Substitutions in a minibinder designed against a DinB family protein

The target was a DinB family protein from Fodinibius roseus.

Target sequence: MDTGKILVQQNITFLEQGETMVRDIGSDYYARLSIAESLGTIGSHYRHILDMYRCFLKGIGQGMIRYDQRDRDKNIENSAQAAIEESNRLISGLKETATLTNPEDPIKVQRTLRGNETVHLITSVGRELDVLTSHTVHHYAIIALILNSHGIECRQDFGVAPSTLEYRNDDKT

Starting binder sequence: MSSLERLKEALEELILFFKEDIEEFSEEMIKFLEELLENPEDPEKKAKSFDKNFKEKYPEEYEKYRKELE

This is the structural model for those sequences.
Amino acid sequence: MDTGKILVQQNITFLEQGETMVRDIGSDYYARLSIAESLGTIGSHYRHILDMYRCFLKGIGQGMIRYDQRDRDKNIENSAQAAIEESNRLISGLKETATLTNPEDPIKVQRTLRGNETVHLITSVGRELDVLTSHTVHHYAIIALILNSHGIECRQDFGVAPSTLEYRNDDKT
Amino acid sequence: MSSLERLKEALEELILFFKEDIEEFSEEMIKFLEELLENPEDPEKKAKSFDKNFKEKYPEEYEKYRKELE
């Protein structure tokens, strides 16, 4: 069993689900739909997801991931086309990662603490792929809430956590 | 899976997420999410009430939470 390929594929699947969601709702809904100010827009949540994947891929090449150094590109947040293009670039980068790395490969994550102090945490490529999956699940849950509040149906299994999919399969009778 | 079933799963996921967070404002968020889970009608009205209460009761956490989305 190739655990690294499974972890990468889960993240590719999530980005493909996000791209499909963005195509389905279009730029106006993507940029504007919200339910509450504190919960943001669909575009803000999707841009945050894409920022994390981009930080991961940049960090793989540098030996250090800096999730707190995000571009926060408003064009990605406000344009469905820009978000789709970025999604496709990130999917390609993840496919390359699957061929070039192993899940046990060590890597560092830099965190900026209160007062601008930085620390370096030792982790692995596989662990960070799991972090990306969990992070994306939470944002997709918020996006699903926003869509439902406006009467827009999600595709089946959109953003569903891998553990939740496992539970559904075991529950079949 | 129906749109209602997906909403319930999203709410349950978010509730679990905020239960792991022991911040004071998380109780307000959990209360809002549980209210939607039990009665999903008028979600925008409930969300606006939540925003108002959150901002009023925990203004510093409200601004910090909003900035995390930027």
């Amino acid at each position: 069993m190739d655990t690294g390929k499974i972890l990468v594929q889960q993240n590719i699947t999530f980005l493909e689900q996000g791209e499909t969601m963005v195509r389905d709702i279009g730029s106006d809904y993507y940029a504007r739909l919200s339910i509450a100010e504190s919960l943001g827009t669909i575009g803000s949540h999707y841009r945050h997801i894409l920022d994390m994947y981009r930080c991961f891929l940049k960090g793989i090449g540098q030996g250090m991931i800096r999730y707190d150094q995000r571009d926060r590109d408003k064009n990605i947040e406000n344009s469905a086309q820009a978000a789709i293009e970025e999604s496709n670039r990130l999917i390609s980068g993840l496919k390359e990662t699957a061929t070039l790395t192993n899940p046990e490969d060590p890597i560092k994550v830099q965190r900026t603490l209160r007062g601008n102090e930085t620390v370096h945490l030792i982790t692995s490529v596989g662990r960070e792929l799991d972090v990306l999956t969990s992070h994306t699940v939470h944002h997709y849950a918020i996006i699903a809430l926003i869509l439902n509040s406006h009467g827009i149906e999600c595709r089946q299994d959109f953003g569903v956590a891998p553990s939740t999919l496992e539970y559904r399969n075991d529950d079949k009778t | 899976m129906s749109s209602l079933e997906r909403l319930k799963e999203a709410l349950e996921e978010l509730i679990l997420f905020f239960k792991e967070d022991i911040e004071e404002f998380s109780e307000e968020m959990i209360k809002f999410l549980e209210e939607l889970l039990e009665n999903p009608e008028d979600p925008e009205k409930k969300a606006k009430s939540f925003d108002k209460n959150f901002k009023e009761k925990y203004p510093e956490e409200y601004e910090k939470y909003r900035k995390e989305l930027e």

All structures, and the effect of every substitution on binding, were computed rather than measured.

Round 1 changed binder Leu7 to Ile and Leu69 to Val, and the result was poorer predicted binding. Leu7 had rested against target Leu145 and Asn148, and Leu69 against target Leu39. The variant could not be placed reliably, so its contacts were unknown. Both replacements branch near the backbone, which may have suited these helices less well.

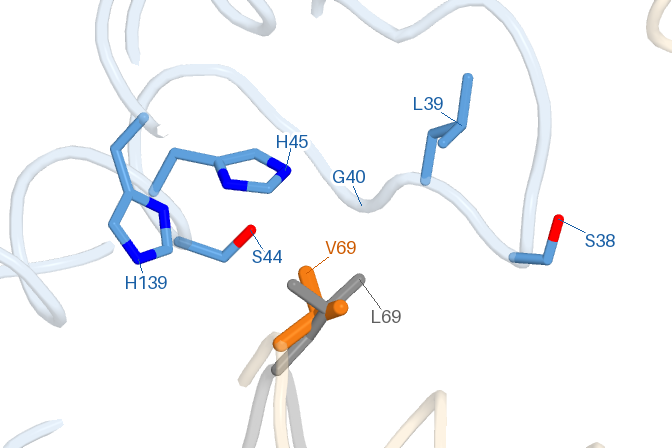
Leu69 to Val, with the old side chain in gray, the new one in orange, and target residues including Ser38, Leu39 and His45 in blue. These views use one predicted model apiece and draw its polar contacts as dashes; a bond that most other predictions lack is treated as absent in the text.

As for Leu69 to Ile in round 2, the binder was predicted to bind about as well as before, and the starting design remained the incumbent. The pose was uncertain, but an equally large hydrophobic residue appeared tolerable at the position that had faced target Leu39.

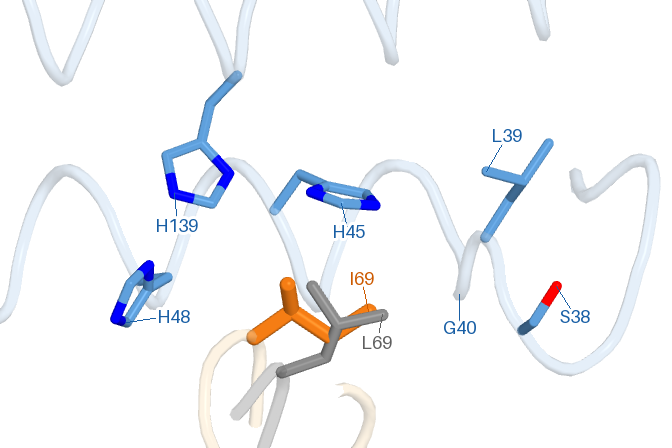
Leu69 to Ile, with target Leu39, His45 and His48.

The round 3 variant, Tyr62 to Phe with Leu69 to Glu, was expected to bind less strongly. Binder Tyr62 had hydrogen-bonded to target Glu37 and touched target Ser38. No dependable pose emerged, leaving the missing hydroxyl and a new charge near target Leu39 as possible causes.

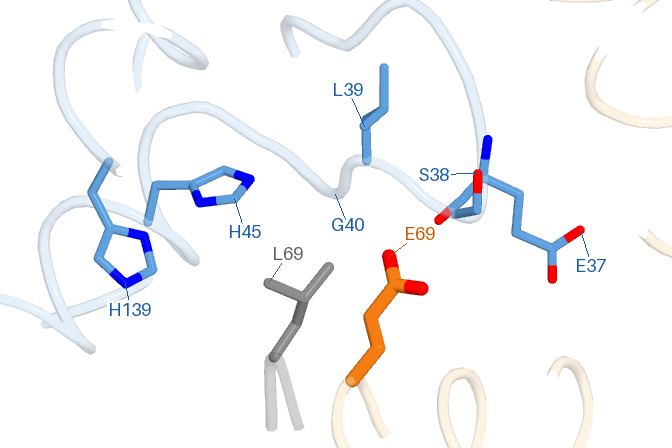
Leu69 to Glu, laid onto the earlier design's pose, with target Glu37, Ser38 and Leu39.

Tyr62 to Phe alone, in round 4, seemed not to matter for predicted binding and was not kept. Although the new contacts were unresolved, the hydroxyl appeared dispensable, which pointed to binder Glu69 as the likelier problem in round 3.

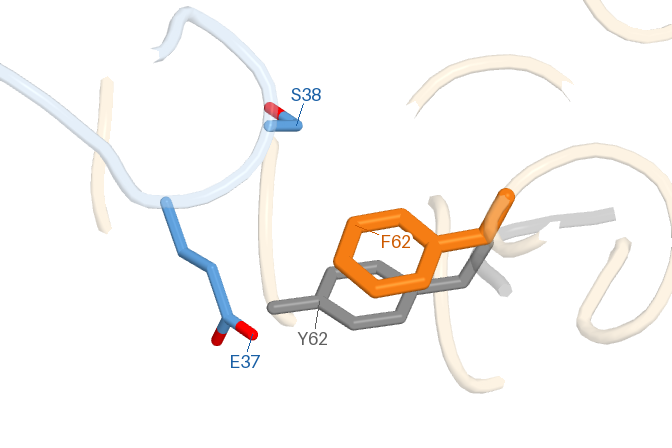
Tyr62 to Phe, with target Glu37 and Ser38.

With Leu11 to Tyr and Leu14 to Met in round 5, modelled binding fell below the incumbent's. Binder Leu11 had grazed target Leu145, while Leu14 had lain against target Ala141 and Ile142. This hydrophobic patch may have accommodated the longer side chains poorly, but there was no reliable pose to check.

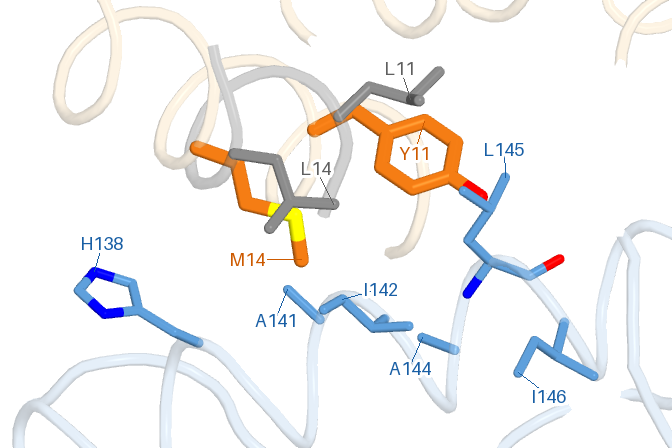
Leu14 to Met and Leu11 to Tyr, laid onto the earlier design's pose, with target Ala141, Ile142 and Leu145.

Round 6 changed Glu68 to Tyr, which left predicted binding essentially unaffected. Marginal contacts with target His48 and Arg70 gave way to a hydrogen bond from the binder backbone to His48. Binder Leu11 also closed on target Leu145, and binder Lys55 formed a salt bridge with target Glu37. The added contacts brought no evident benefit, and the incumbent stayed.

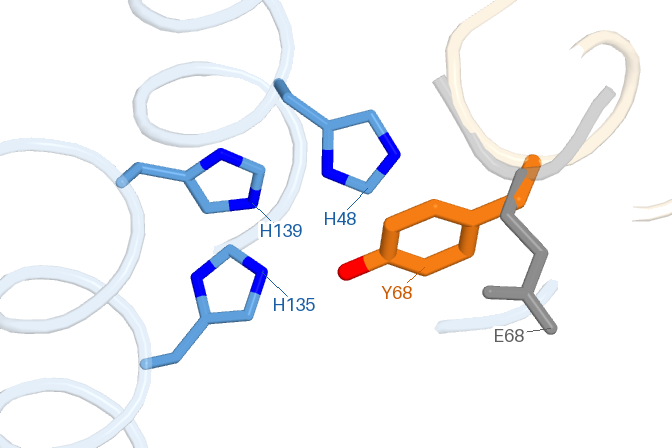
Glu68 to Tyr, with target His48, His135 and His139.

After Glu13 to Gln, Leu14 to Ile and Phe50 to Leu in round 7, the binder ended up with weaker predicted binding. The original residues had met target Val137, target Ala141 and Ile142, and, faintly, target Ser38, respectively. The variant's placement was uncertain, and no single substitution could be blamed.

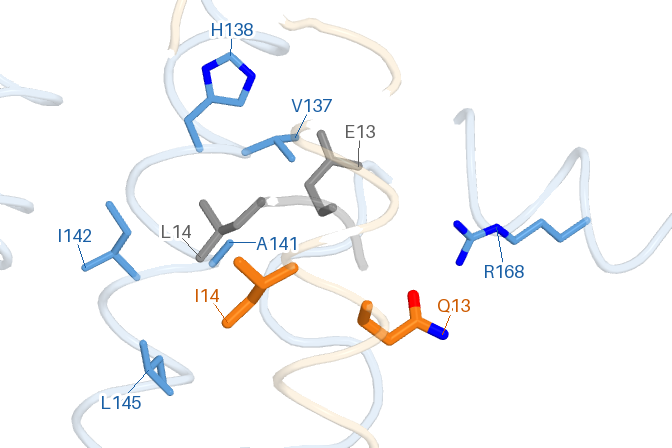
Leu14 to Ile and Glu13 to Gln, with target Val137, Ala141 and Ile142.

The Glu13 to Pro variant of round 8 was predicted to bind less strongly. Whether the contact with target Val137 survived could not be determined. Proline lacks the amide hydrogen needed for helical hydrogen bonding, so it plausibly distorted the binder's first helix.

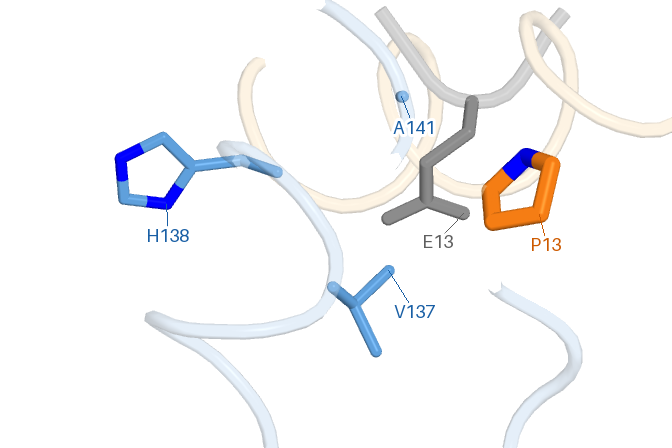
Glu13 to Pro, with target Val137, His138 and Ala141.

In round 9, Phe17 to Tyr and Arg66 to Lys together seemed to help predicted binding, and both entered the incumbent. Binder Tyr17 still leaned on target His138, and Lys66 preserved the packing and salt bridge with target Glu37. These unchanged contacts did not explain the gain.

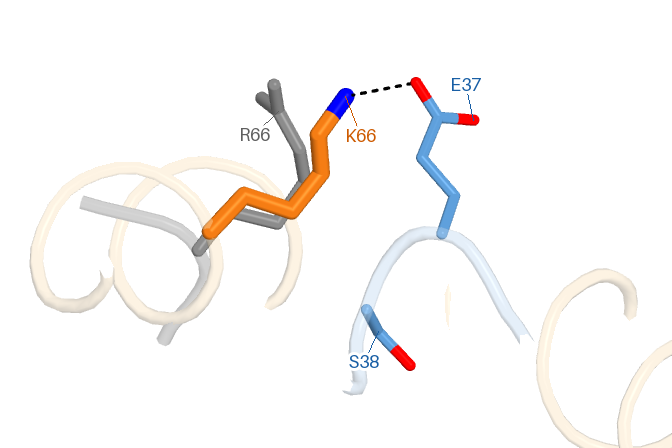
Arg66 to Lys, with target Glu37 and Ser38.

With Glu44 to Ile in round 10, modelled binding rose, and the variant became the incumbent. A hydrogen bond to target His150 was replaced by packing against target Ile35, Ser149 and His150, suggesting that this site preferred a hydrophobic side chain. The gain came although binder Tyr62 lost its bond to target Glu37 and binder Leu69 its contact with target Leu39.

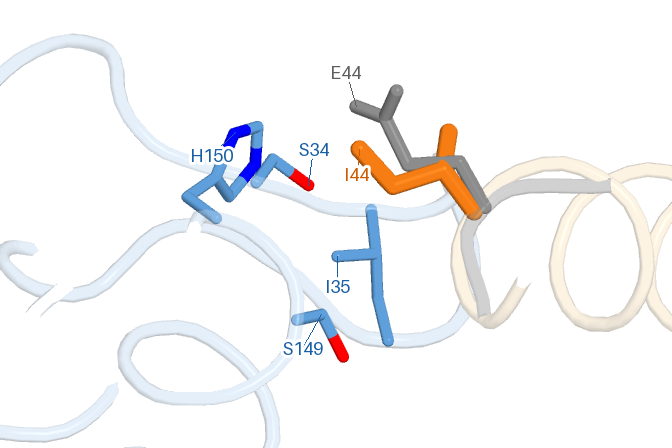
Glu44 to Ile, with target Ile35, Ser149 and His150.

Round 11 changed Ser3 to Asn and Leu33 to Tyr, and the result was much poorer predicted binding. Both positions only brushed the target before and after. Despite some new contacts elsewhere, binder Arg6, Ala10 and Phe32 lost their packing against target Val160, Ala141 and Leu39, respectively. The bulkier tyrosine may have shifted the binder's helices, though it was not tested alone.

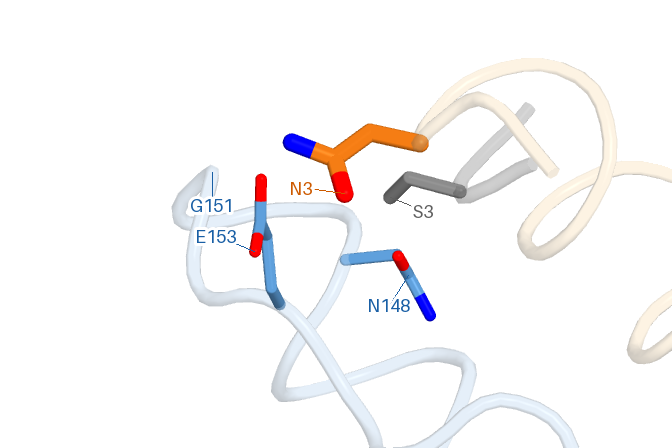
Ser3 to Asn, with target Asn148, Gly151 and Glu153.

As for Arg6 to Gln, Glu13 to Thr and Asp51 to Glu in round 12, the binder was predicted to bind worse. Position 6 traded target Ala144, Phe158 and Val160 for target Asn148 and Cys154. Binder Thr13 kept target Ala141 but lost Val137, while binder Glu51 retained the hydrogen bonds to target Ser38. The three effects could not be separated.

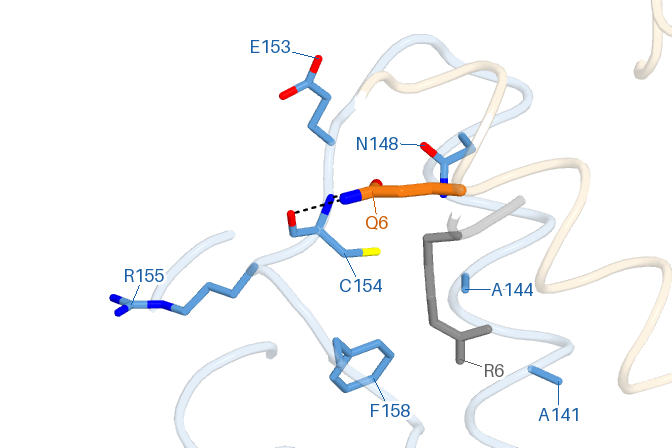
Arg6 to Gln, with target Ala144, Asn148, Cys154 and Phe158.

The round 13 variant, Arg6 to Gln with Glu70 to Gln, was expected to bind less strongly. Binder Gln6 again reached target Cys154, while the backbone at position 70 kept its bond to target Arg72 but lost that to target Arg47. Binder Met1, Phe32 and Phe54 also lost packing, which may have outweighed new contacts at positions 3 and 10.

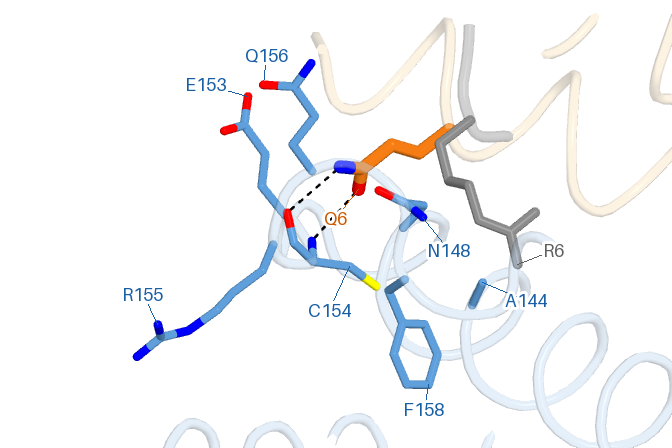
Arg6 to Gln, with target Glu153, Cys154 and Phe158.

In round 14, Lys66 to His and Glu70 to Asn seemed to hurt predicted binding severely. Binder His66 still touched target Glu37 but formed no salt bridge, and the backbone at position 70 exchanged target Arg72 for target Lys74. Histidine is mostly uncharged at neutral pH, so the lost charge pairing was a plausible cause, although it was not isolated.

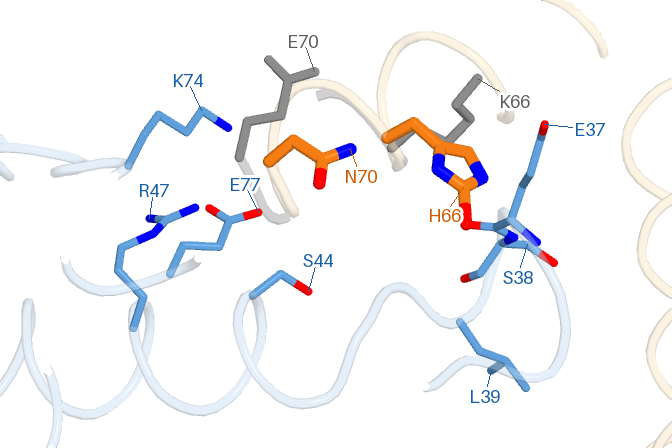
Glu70 to Asn and Lys66 to His, with target Glu37, Arg47 and Lys74.

With Asp51 to Glu alone in round 15, modelled binding dropped far below the incumbent's. The hydrogen bonds to target Ser38 persisted, but the longer acid now pressed against target Glu37, and binder Phe54 lost contact with target Ser38. Crowding beside a like charge may have been responsible. The milder loss in round 12 suggested that the cost depended on the accompanying substitutions.

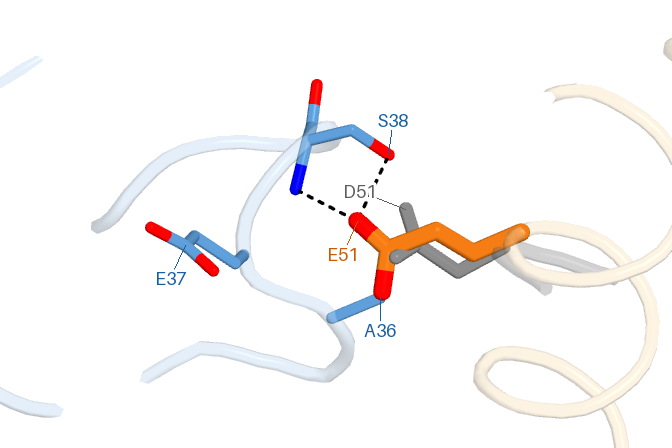
Asp51 to Glu, with target Ala36, Glu37 and Ser38.

Round 16 changed Ser3 to Asn, Arg6 to Gln and Phe18 to Tyr; predicted binding improved, and all three were kept. Where binder Ser3 had scarcely reached the target, Asn3 hydrogen-bonded to target Asn148 and, through its backbone, to target Glu153. Binder Gln6 gave up the arginine's contacts and bonded to target Asn148 and the Cys154 backbone. Binder Tyr18 turned a glancing contact with target His138 into packing. Both amides had appeared separately in poorer variants, so their value may have depended on each other or on the other substitutions present.

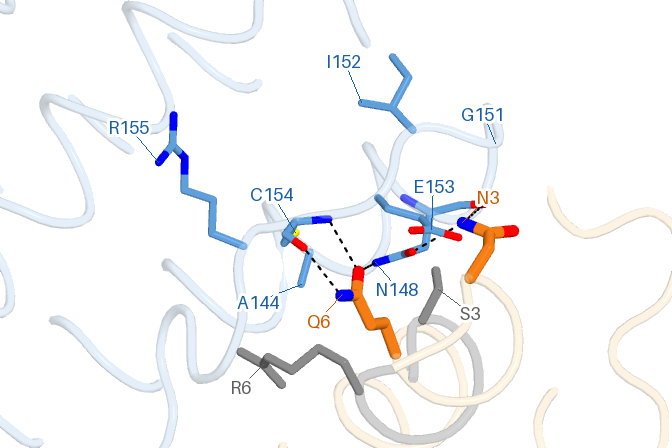
Arg6 to Gln and Ser3 to Asn, with target Asn148, Glu153 and Cys154.

The round 16 variant was the best overall and was predicted to bind far better than the starting design, with a confidently modelled interface. It carried Asn3, Gln6, Tyr17, Tyr18, Ile44 and Lys66.

Final binder sequence: MSNLEQLKEALEELILYYKEDIEEFSEEMIKFLEELLENPEDPIKKAKSFDKNFKEKYPEEYEKYKKELE

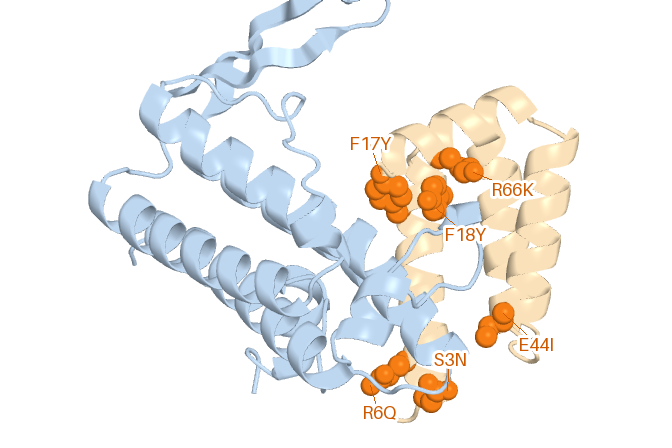
The final complex, with the target in pale blue, the binder in pale orange, and side chains that differ from the start as orange spheres.

Overall, the predictions favored a first binder helix with aliphatic residues at positions 7, 10, 11 and 14 against target Ala141, Ile142, Ala144 and Leu145. They also favored amides at 3 and 6 near target Asn148, tyrosines at 17 and 18 against target His138, and lysine at 66 opposite target Glu37, although these were supported only in combinations. The clearest individual preferences were hydrophobic isoleucine at 44, against target Ile35 and His150, and short aspartate at 51, bonded to target Ser38. The predictions argued against glutamate at 51 and proline at 13 and, less directly, against an acid at 69, tyrosine at 33, replacing binder Leu14, or losing the positive charge at 66.